# An antibody Fv against a histidine kinase domain, replacement by replacement

The starting design is an antibody Fv, made of a VH and a VL chain, that has no reliably predicted position on its target. That target is a signal transduction histidine kinase dimerisation/phosphoacceptor domain-containing protein from Silvanigrellales, possibly just one domain of it.

Target sequence: MADQQTPEVIVNMVSLHLRELIHDVNNALFVAKGFLEELNEDTQGKRYMDPSFDHENFSDMVATINRNVEKIDQNLIKLRKFAKEDIFDKTGVPRPT

Starting design: VH: QVQLQESGPGLVKPSETLSLTCTVSGFSVSRYMLHWVRQAPGKGLEWLGVITRRGKTFYNTPFTSRLTISVDTSKNQFSLKLSSVTAADTAVYYCARIRGTYFDHWGQGTLVTVSS VL: EIVLTQSPDFQSVTPKEKVTITCRASQSVSSYLHWYQQKPDQSPKLLIKHASTLLSGIPSRFSGSGSGTDFTLTINSLEAEDAATYYCQQYEDVPITFGQGTKLEIK

Co-folded model of the target and the binder:
């Protein structure tokens, strides 16, 4: 009796999972876009040619962008798999027309 | 020589706005991003937010409705406003310079007490 | 949000002993985990960047190790001036988070 899942409970669980995936994508996108904007500032006027240019900082920003783009890609793979799941048969929720 | 120094009122009344300035020397705010971090007495470090060199902001979730971070590149200054303060906002406030993913320089911090 | 959990919260230590502090991340931060020392009434000071790279001017008795989710700060022969609170920090994700801190006291 306590383990019965209603359509409303299942829809809420799906909604929470989707919100978590969207949140994770948005955070990774914020980090990647933020560092990319900073890299763009560093390339203006060829600042990277200045002998005092902080190449280690630049490299760390690039590495961080790459890791966050990979996180976005992994979350999109999860979303794609989730979108192929046939929840209508599992829940009895009517299919959209 | 890189230096950051926070300044502002040490005492703020509840419901008012806390306002701080970070004055920077030894580098330009146009080359490095600055973040605000605070520490309640006897507690750990709490990240507040950042403004990018293009004026885009990110605030930690509890502060999104109350926090404003700004930069004045002509004065080499970095500012924080926190509205509607309560006793829970009593803390030492730091400005800190990010380099890659770590903070390489911190201001000395300024204590702000929220009290009647 | 990536939660960083340090252990222990507090440790009282005899000089010249080895101290080990751990930091566990709720999600991988690769090697991008950083350690700070904060002495009473002072601002934090960066000790170790990228899990294991010791900053210039930091005594060699400090070392760091780990990657992914499990990280360790080691003080091989504790000195009296090492009494402080130690924090780990990540910026793999926003918000930036710190561990809750580990306070070391000297016996």
């Amino acid at each position: 009796m306590a383990d019965q899942q209603t359509p409303e409970v299942i829809v809420n669980m799906v909604s929470l999972h989707l919100r978590e995936l969207i949140h994770d994508v948005n955070n990774a996108l914020f980090v990647a876009k933020g560092f990319l904007e900073e890299l763009n500032e560093d390339t203006q006027g060829k600042r990277y040619m200045d002998p005092s240019f902080d190449h280690e900082n630049f490299s760390d920003m690039v590495a961080t962008i790459n890791r966050n783009v990979e996180k976005i890609d992994q979350n999109l793979i999860k979303l794609r798999k989730f979108a192929k799941e046939d929840i209508f048969d599992k829940t009895g929720v009517p299919r959209p027309t | 020589q890189v230096q950051l120094q926070e300044s502002g009122p040490g005492l703020v009344k509840p419901s008012e706005t806390l306002s701080l300035t970070c004055t920077v020397s030894g580098f330009s705010v146009s080359r490095y991003m600055l973040h605000w971090v605070r520490q309640a007495p006897g507690k750990g470090l709490e990240w507040l937010g950042v403004i990018t060199r293009r004026g885009k902001t990110f605030y930690n979730t509890p502060f999104t409705s109350r926090l404003t971070i700004s930069v004045d590149t002509s004065k080499n200054q970095f500012s924080l406003k926190l509205s509607s303060v309560t006793a829970a906002d009593t803390a030492v406030y730091y400005c800190a310079r990010i380099r890659g993913t770590y903070f390489d320089h911190w201001g000395q911090g300024t204590l702000v007490t929220v009290s009647s | 949000e990536i939660v960083l959990t340090q252990s222990p919260d507090f440790q009282s230590v005899t000089p010249k002993e080895k101290v080990t502090i751990t930091c566990r991340a709720s999600q991988s931060v690769s090697s991008y985990l950083h350690w700070y020392q904060q002495k009473p009434d002072q601002s934090p000071k960066l000790l170790i960047k990228h899990a294991s790279t010791l900053l210039s001017g930091i005594p060699s008795r400090f070392s760091g190790s780990g990657s992914g989710t499990d990280f360790t700060l080691t003080i091989n022969s504790l000195e009296a001036e090492d009494a402080a609170t130690y924090y780990c920090q990540q910026y793999e994700d926003v918000p930036i988070t710190f561990g809750q801190g580990t306070k070391l006291e000297i016996k």

All structures and effects on binding here are computed rather than measured. Residues are numbered sequentially along each chain, not by an antibody scheme. Each variant is built on and compared with the working design, the best one so far.

## VH T101N

VH T101 lies in CDR-H3 and, like every residue of the starting design, has no assignable contacts. The model estimates that asparagine here leaves binding about the same.

VH N101 rests against target F35, but exchanging these small polar side chains apparently offers little. The starting design remains the working design.

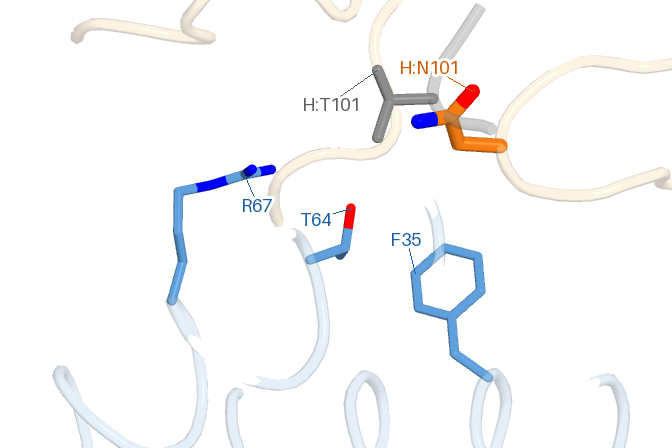
VH T101N near target F35, T64 and R67, with the old side chain in gray, the new one in orange and target residues in blue. Here and below, any dashes link polar atoms that lie close in one sampled model; the text counts only contacts that most of the models share.

## VH M33Y and VH F58N

This variant adds an aromatic ring at VH M33 in CDR-H1 and removes one at VH F58 in CDR-H2. The prediction is weaker binding than the working design's.

The Fv's placement stays uncertain, so contacts cannot show which replacement is responsible. Both are dropped.

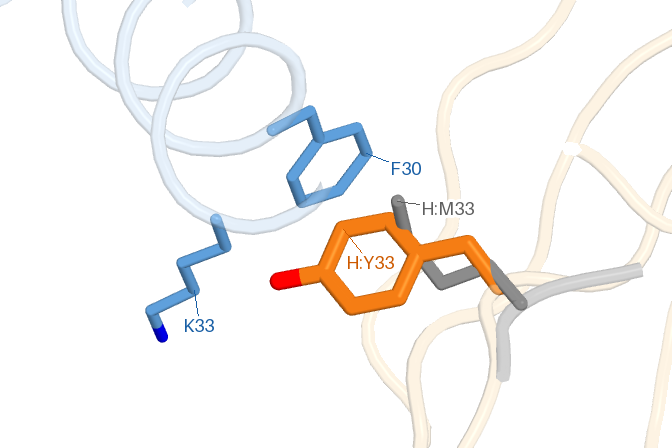
VH M33Y near target F30 and K33, with the old binder laid onto the new pose.

## VH R99Q and VL E92Q

Neutral glutamine replaces both the positive VH R99 in CDR-H3 and the negative VL E92 in CDR-L3. The modelled interaction with the target suffers.

Either charge may be useful, though there is no dependable structure to confirm it. Both original residues stay.

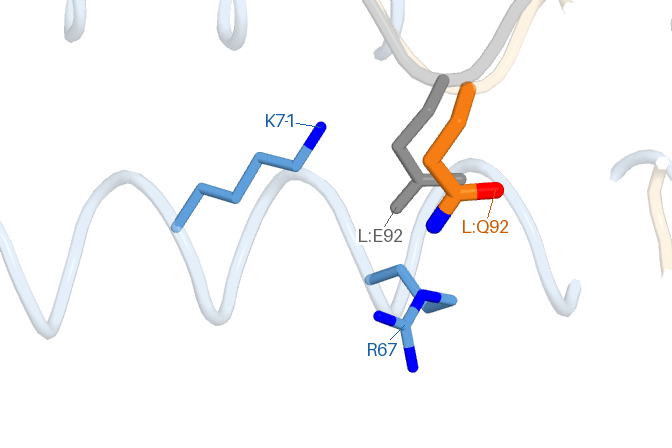
VL E92Q with target R67 and K71.

## VH R99K and VL E92D

The same positions now keep their charges but change shape, to lysine and the shorter aspartate. The pair is predicted to be unfavorable.

Charge alone seems insufficient at one or both sites, but the binding geometry is still unresolved. Neither replacement is kept.

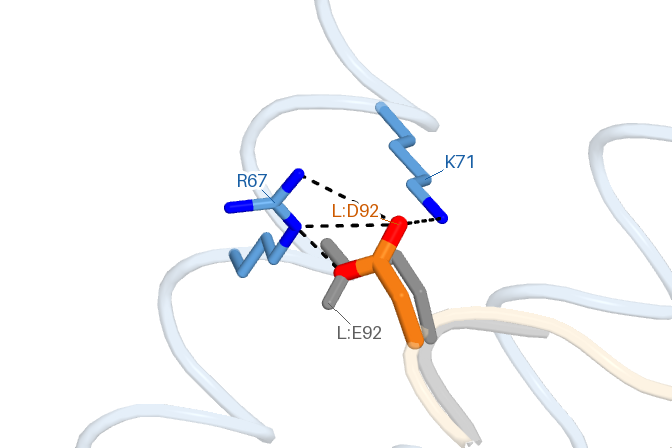
VL E92D with target R67 and K71.

## VH M33R

Arginine puts a positive charge in place of the hydrophobic VH M33. Predicted affinity decreases relative to the working design.

No trustworthy contacts emerge to explain the loss, and methionine stays.

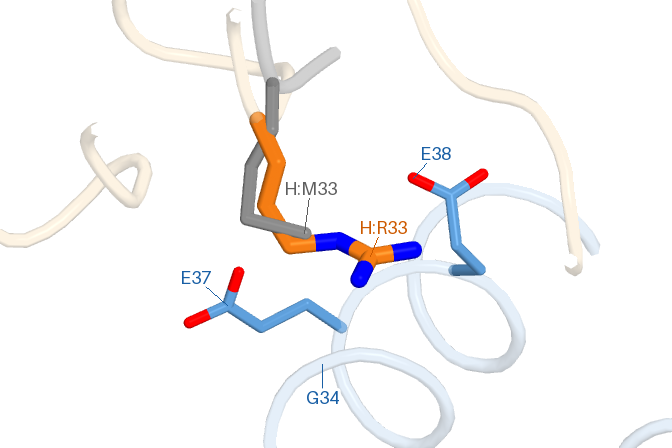
VH M33R near target G34, E37 and E38, with the old binder laid onto the new pose.

## VH M33R and VL Y32K

The same arginine is paired with lysine in place of VL Y32 in CDR-L1. The model estimates essentially no change in binding.

Since VH M33R alone does worse, the lysine may compensate, although the uncertain placement hides how. The working design is unchanged.

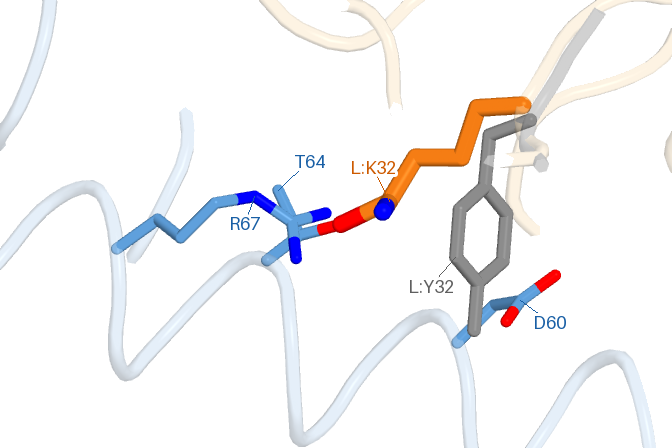
VL Y32K near target D60, T64 and R67, with the old binder laid onto the new pose.

## VH F58I

Isoleucine keeps VH position 58 hydrophobic while removing its ring. Binding is predicted to weaken.

Again the Fv has no settled position. Both variants lacking VH F58 fare worse, which suggests that the ring is useful, and it stays.

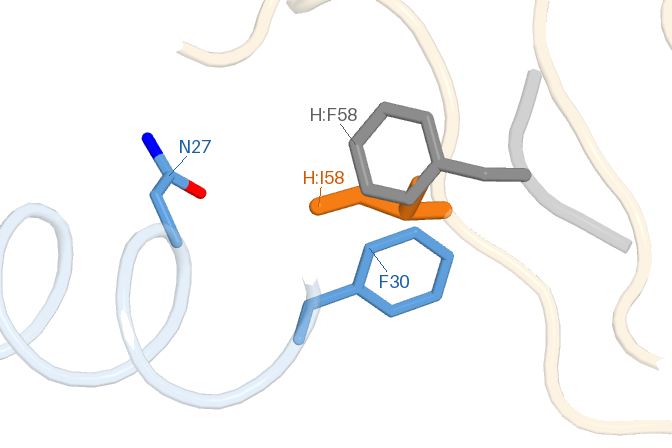
VH F58I with target N27 and F30.

## VL D93S

VL D93 in CDR-L3, with no defined partner so far, becomes a small, neutral serine. The predicted interaction benefits.

The Fv can now be placed, with VL S93 hydrogen-bonding to target N27. A hydroxyl may suit this spot better than a carboxylate, which is costly to strip of water. VL D93S enters the working design.

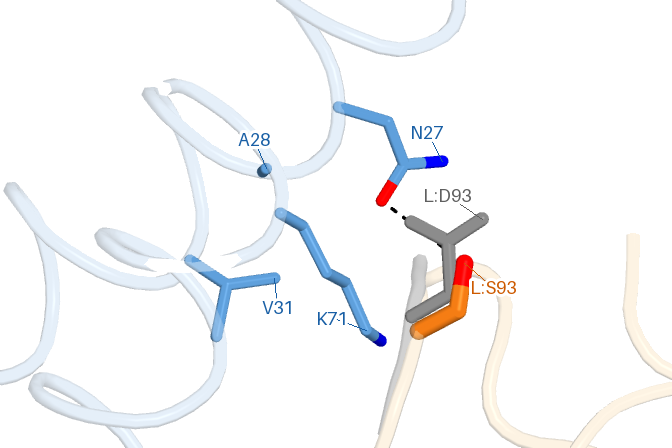
VL D93S with target N27, A28, V31 and K71.

## VL E92D

VL E92 lies against target R67 and K71, forms salt bridges with them, and has a backbone hydrogen bond to K71. Shortening it to aspartate has no clear predicted effect.

VL D92 keeps the polar bonds but loses the packing. Elsewhere, VL S30 meets target R67 and VL Y32 bonds to the backbone of target A63, while VL H50 loses its bond to target D60. Either acid seems adequate in this setting, and glutamate stays.

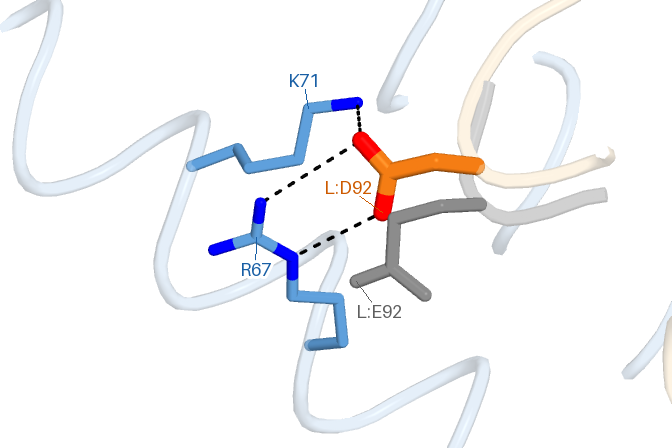
VL E92D with target R67 and K71.

## VH I98R

VH I98 in CDR-H3 makes no consistent contact with the target. With arginine in its place, predicted affinity increases.

VH R98 lies against target F35 and forms a salt bridge with target E38. Its long chain and charged tip probably suit this pairing of a ring and an acid. VH V50 and T52 also settle against target F30, although VH R53 loses its salt bridge to target D42. VH I98R is carried forward.

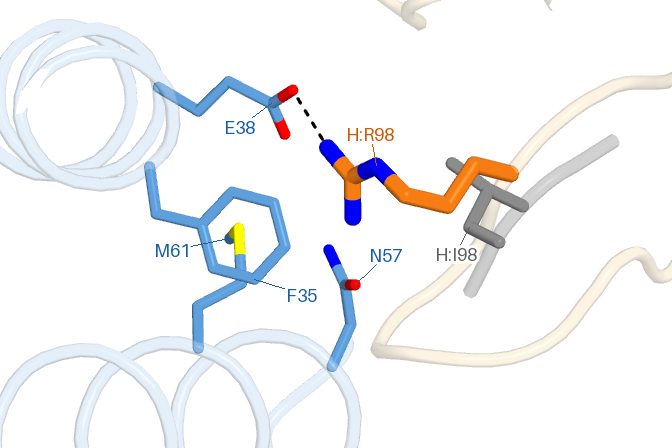
VH I98R with target F35, E38, N57 and M61.

## VH R98L

Leucine replaces the VH R98 that engages target F35 and E38. The model estimates that this diminishes binding.

Like the original isoleucine, leucine finds no lasting partner, and the VH V50 and T52 contacts with target F30 disappear. Hydrophobicity without reach appears insufficient, so arginine stays.

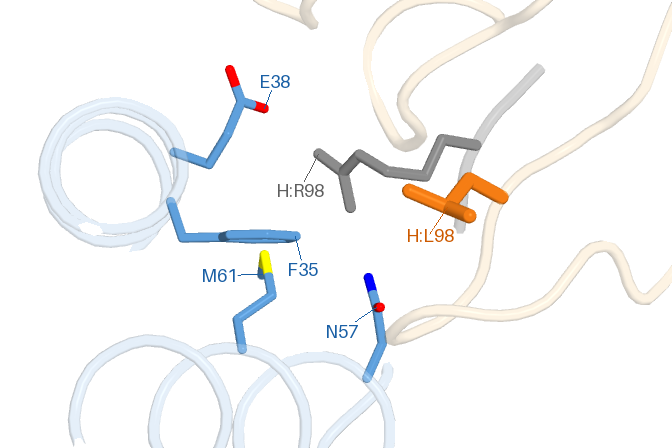
VH R98L with target F35, E38, N57 and M61.

## VH R98G and VH R99K

Glycine removes the VH R98 side chain from target F35 and E38. Lysine replaces VH R99, which pairs with target D54 and rests on target N57. The prediction is weakened binding.

VH G98 holds no contact and VH K99 only grazes target N57. These losses probably outweigh gains such as a salt bridge from VH R31 to target E41. Both arginines are retained.

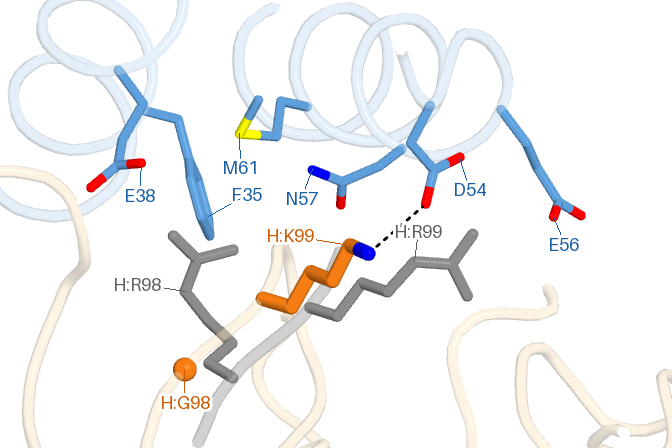
VH R98G and VH R99K with target F35, E38, D54, E56, N57 and M61.

## VH R98S

Serine offers a short polar group where VH R98 reaches target F35 and E38. The computed interaction suffers.

Serine engages neither, despite a new hydrogen bond elsewhere from VH R53 to the backbone of target E37. Polarity without reach also seems insufficient, and the variant is set aside.

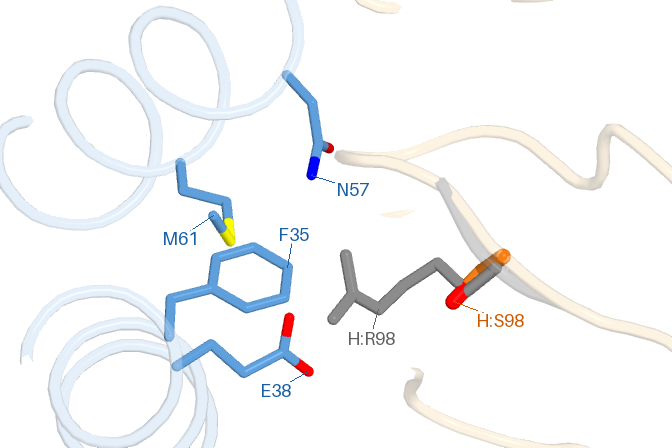
VH R98S with target F35, E38, N57 and M61.

## VH R53G and VL Y91I

VH R53 in CDR-H2 lies against target E41 in a salt bridge, and VL Y91 in CDR-L3 touches target F35. Replacing them with glycine and isoleucine is predicted to have little net effect.

Neither new residue holds a contact, and VH R98 loses its salt bridge to target E38. New contacts may compensate: VH M33 meets target G34 and makes a backbone hydrogen bond to target E38, while VH T101 meets target D60. The pair is not adopted.

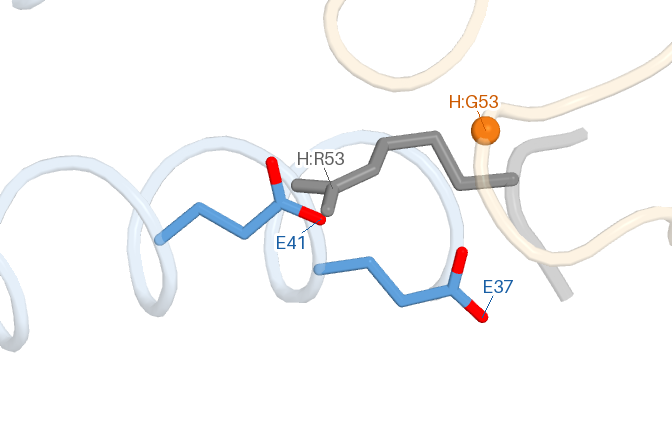
VH R53G with target E37 and E41.

## VL S30D and VL H50N

VL S30 in CDR-L1 brushes target R67, while VL H50 in CDR-L2 rests on target E56 and hydrogen-bonds to target D60. With aspartate and asparagine in their places, predicted affinity decreases.

VL D30 gains a salt bridge with target R67, and VL N50 keeps the bond to target D60 but leaves target E56. VH R53 also comes near the like-charged target R47. The cause is not isolated, but an added salt bridge evidently guarantees no gain. Both replacements are dropped.

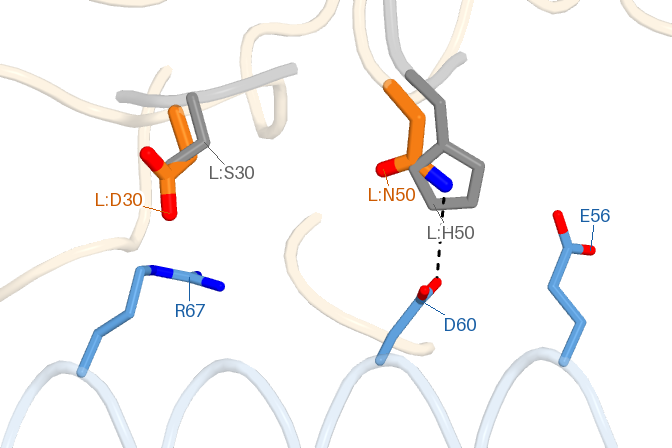
VL S30D and VL H50N with target E56, D60 and R67.

## VH R98G

Glycine alone now replaces VH R98, the partner of target F35 and E38. The model estimates a large loss of binding.

Those contacts vanish, as does the packing of VH M33 on target E38. Glycine may also loosen the loop, which could explain why it costs more than leucine or serine. The contacts do not establish why the loss is milder alongside VH R99K. Arginine stays.

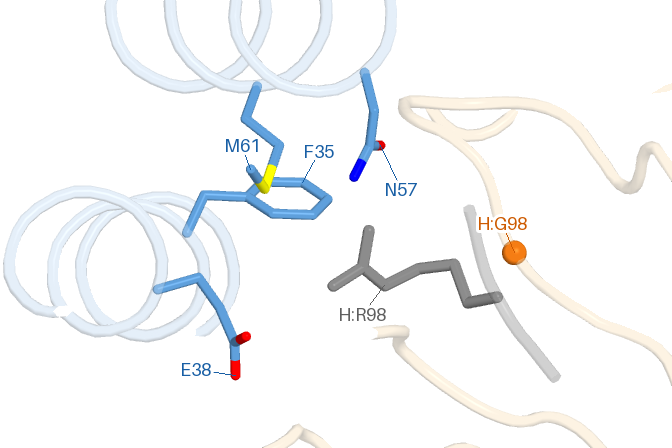
VH R98G with target F35, E38, N57 and M61.

## VH R31T and VL Y91F

VH R31 in CDR-H1 sits near the like-charged target R47 and becomes threonine. VL Y91, against target F35, loses its hydroxyl. Binding is predicted to improve over the working design.

VH T31 hydrogen-bonds to target R47, and VL F91 stays on target F35. VH Y32 meets target D54, and VH R53 regains target D42 while approaching target R47, but some CDR-H2 packing is lost. Relief of repulsion at VH position 31 is plausible, though neither replacement is tested alone. Both are carried forward.

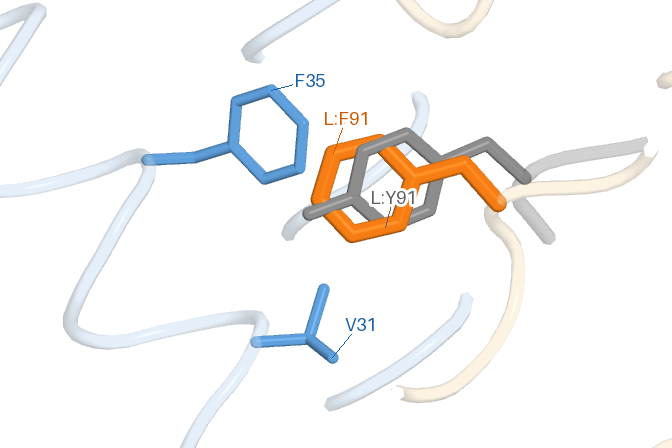
VL Y91F with target V31 and F35.

## VH K56T and VL E92D

VH K56 in CDR-H2, which only skims target E37, becomes threonine. VL E92, salt-bridged to target R67 and K71, becomes aspartate. The pair is predicted to be favorable.

VH T56 still makes only glancing contact, and VL D92 keeps the salt bridges. VL S30, Y32 and F91 gain contacts with target R67, A63 and V31 respectively, while hydrogen bonds from VL Y32 to target R67 and VL H50 to target D60 are lost.

VL E92D alone is neutral in an earlier background, so the gain could reflect VH K56T, the changed surroundings or the combination. Both replacements are kept.

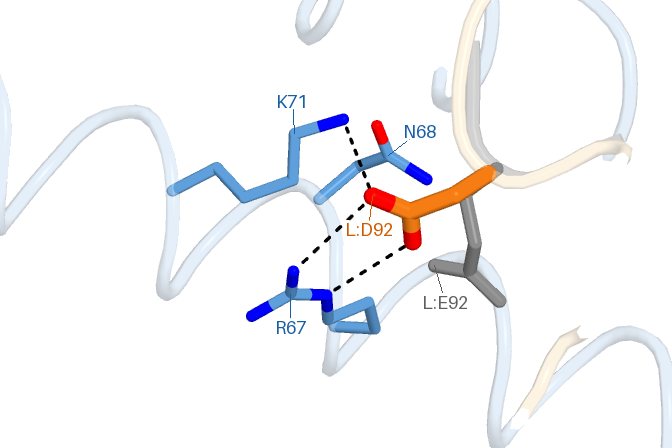
VL E92D with target R67, N68 and K71.

## The final design

The best design carries VH R31T, K56T and I98R with VL Y91F, E92D and D93S. It is predicted to bind far better than the start, and its interface is modelled with confidence.

Final design: VH: QVQLQESGPGLVKPSETLSLTCTVSGFSVSTYMLHWVRQAPGKGLEWLGVITRRGTTFYNTPFTSRLTISVDTSKNQFSLKLSSVTAADTAVYYCARRRGTYFDHWGQGTLVTVSS VL: EIVLTQSPDFQSVTPKEKVTITCRASQSVSSYLHWYQQKPDQSPKLLIKHASTLLSGIPSRFSGSGSGTDFTLTINSLEAEDAATYYCQQFDSVPITFGQGTKLEIK

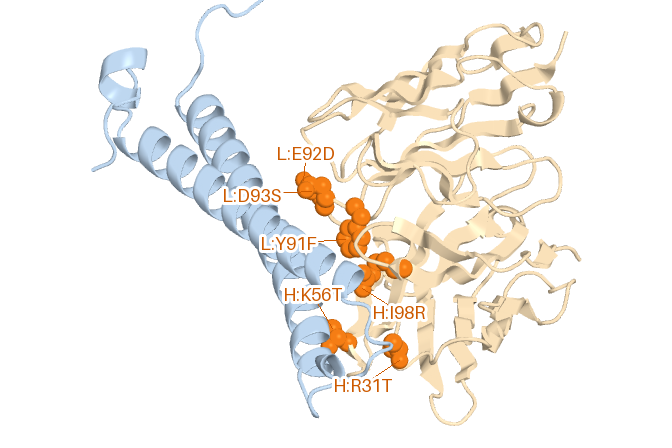
The whole final complex, with the target in pale blue, the binder in pale orange and side chains that differ from the start as orange spheres.

## What this target wants from a binder

On this mostly helical site, the predictions most clearly favor arginine at VH 98, reaching target F35 and E38. Its salt bridge is probably only part of its value, since one variant loses that bond at no net cost. Positive residues also meet the other target acids: VH R99 at D54 and E56, VL K49 at E56, and the seemingly more dispensable VH R53 at E41 and D42.

Opposite target R67 and K71, the predictions favor an acid at VL 92 beside a small, neutral polar residue at VL 93, whose serine finally bonds to target K71. Aromatic rings cover the hydrophobic patch, with VL F91 on target V31 and F35, and VH F58 on target F30. Threonines at VH 31 and 56 are favored too, though only paired replacements support them.

The predictions argue against shorter, uncharged residues at VH 98, especially glycine, against removing the ring at VH 58, and against arginine alone at VH 33. More tentatively, they discourage replacing VH R99 or keeping a positive charge at VH 31 beside target R47.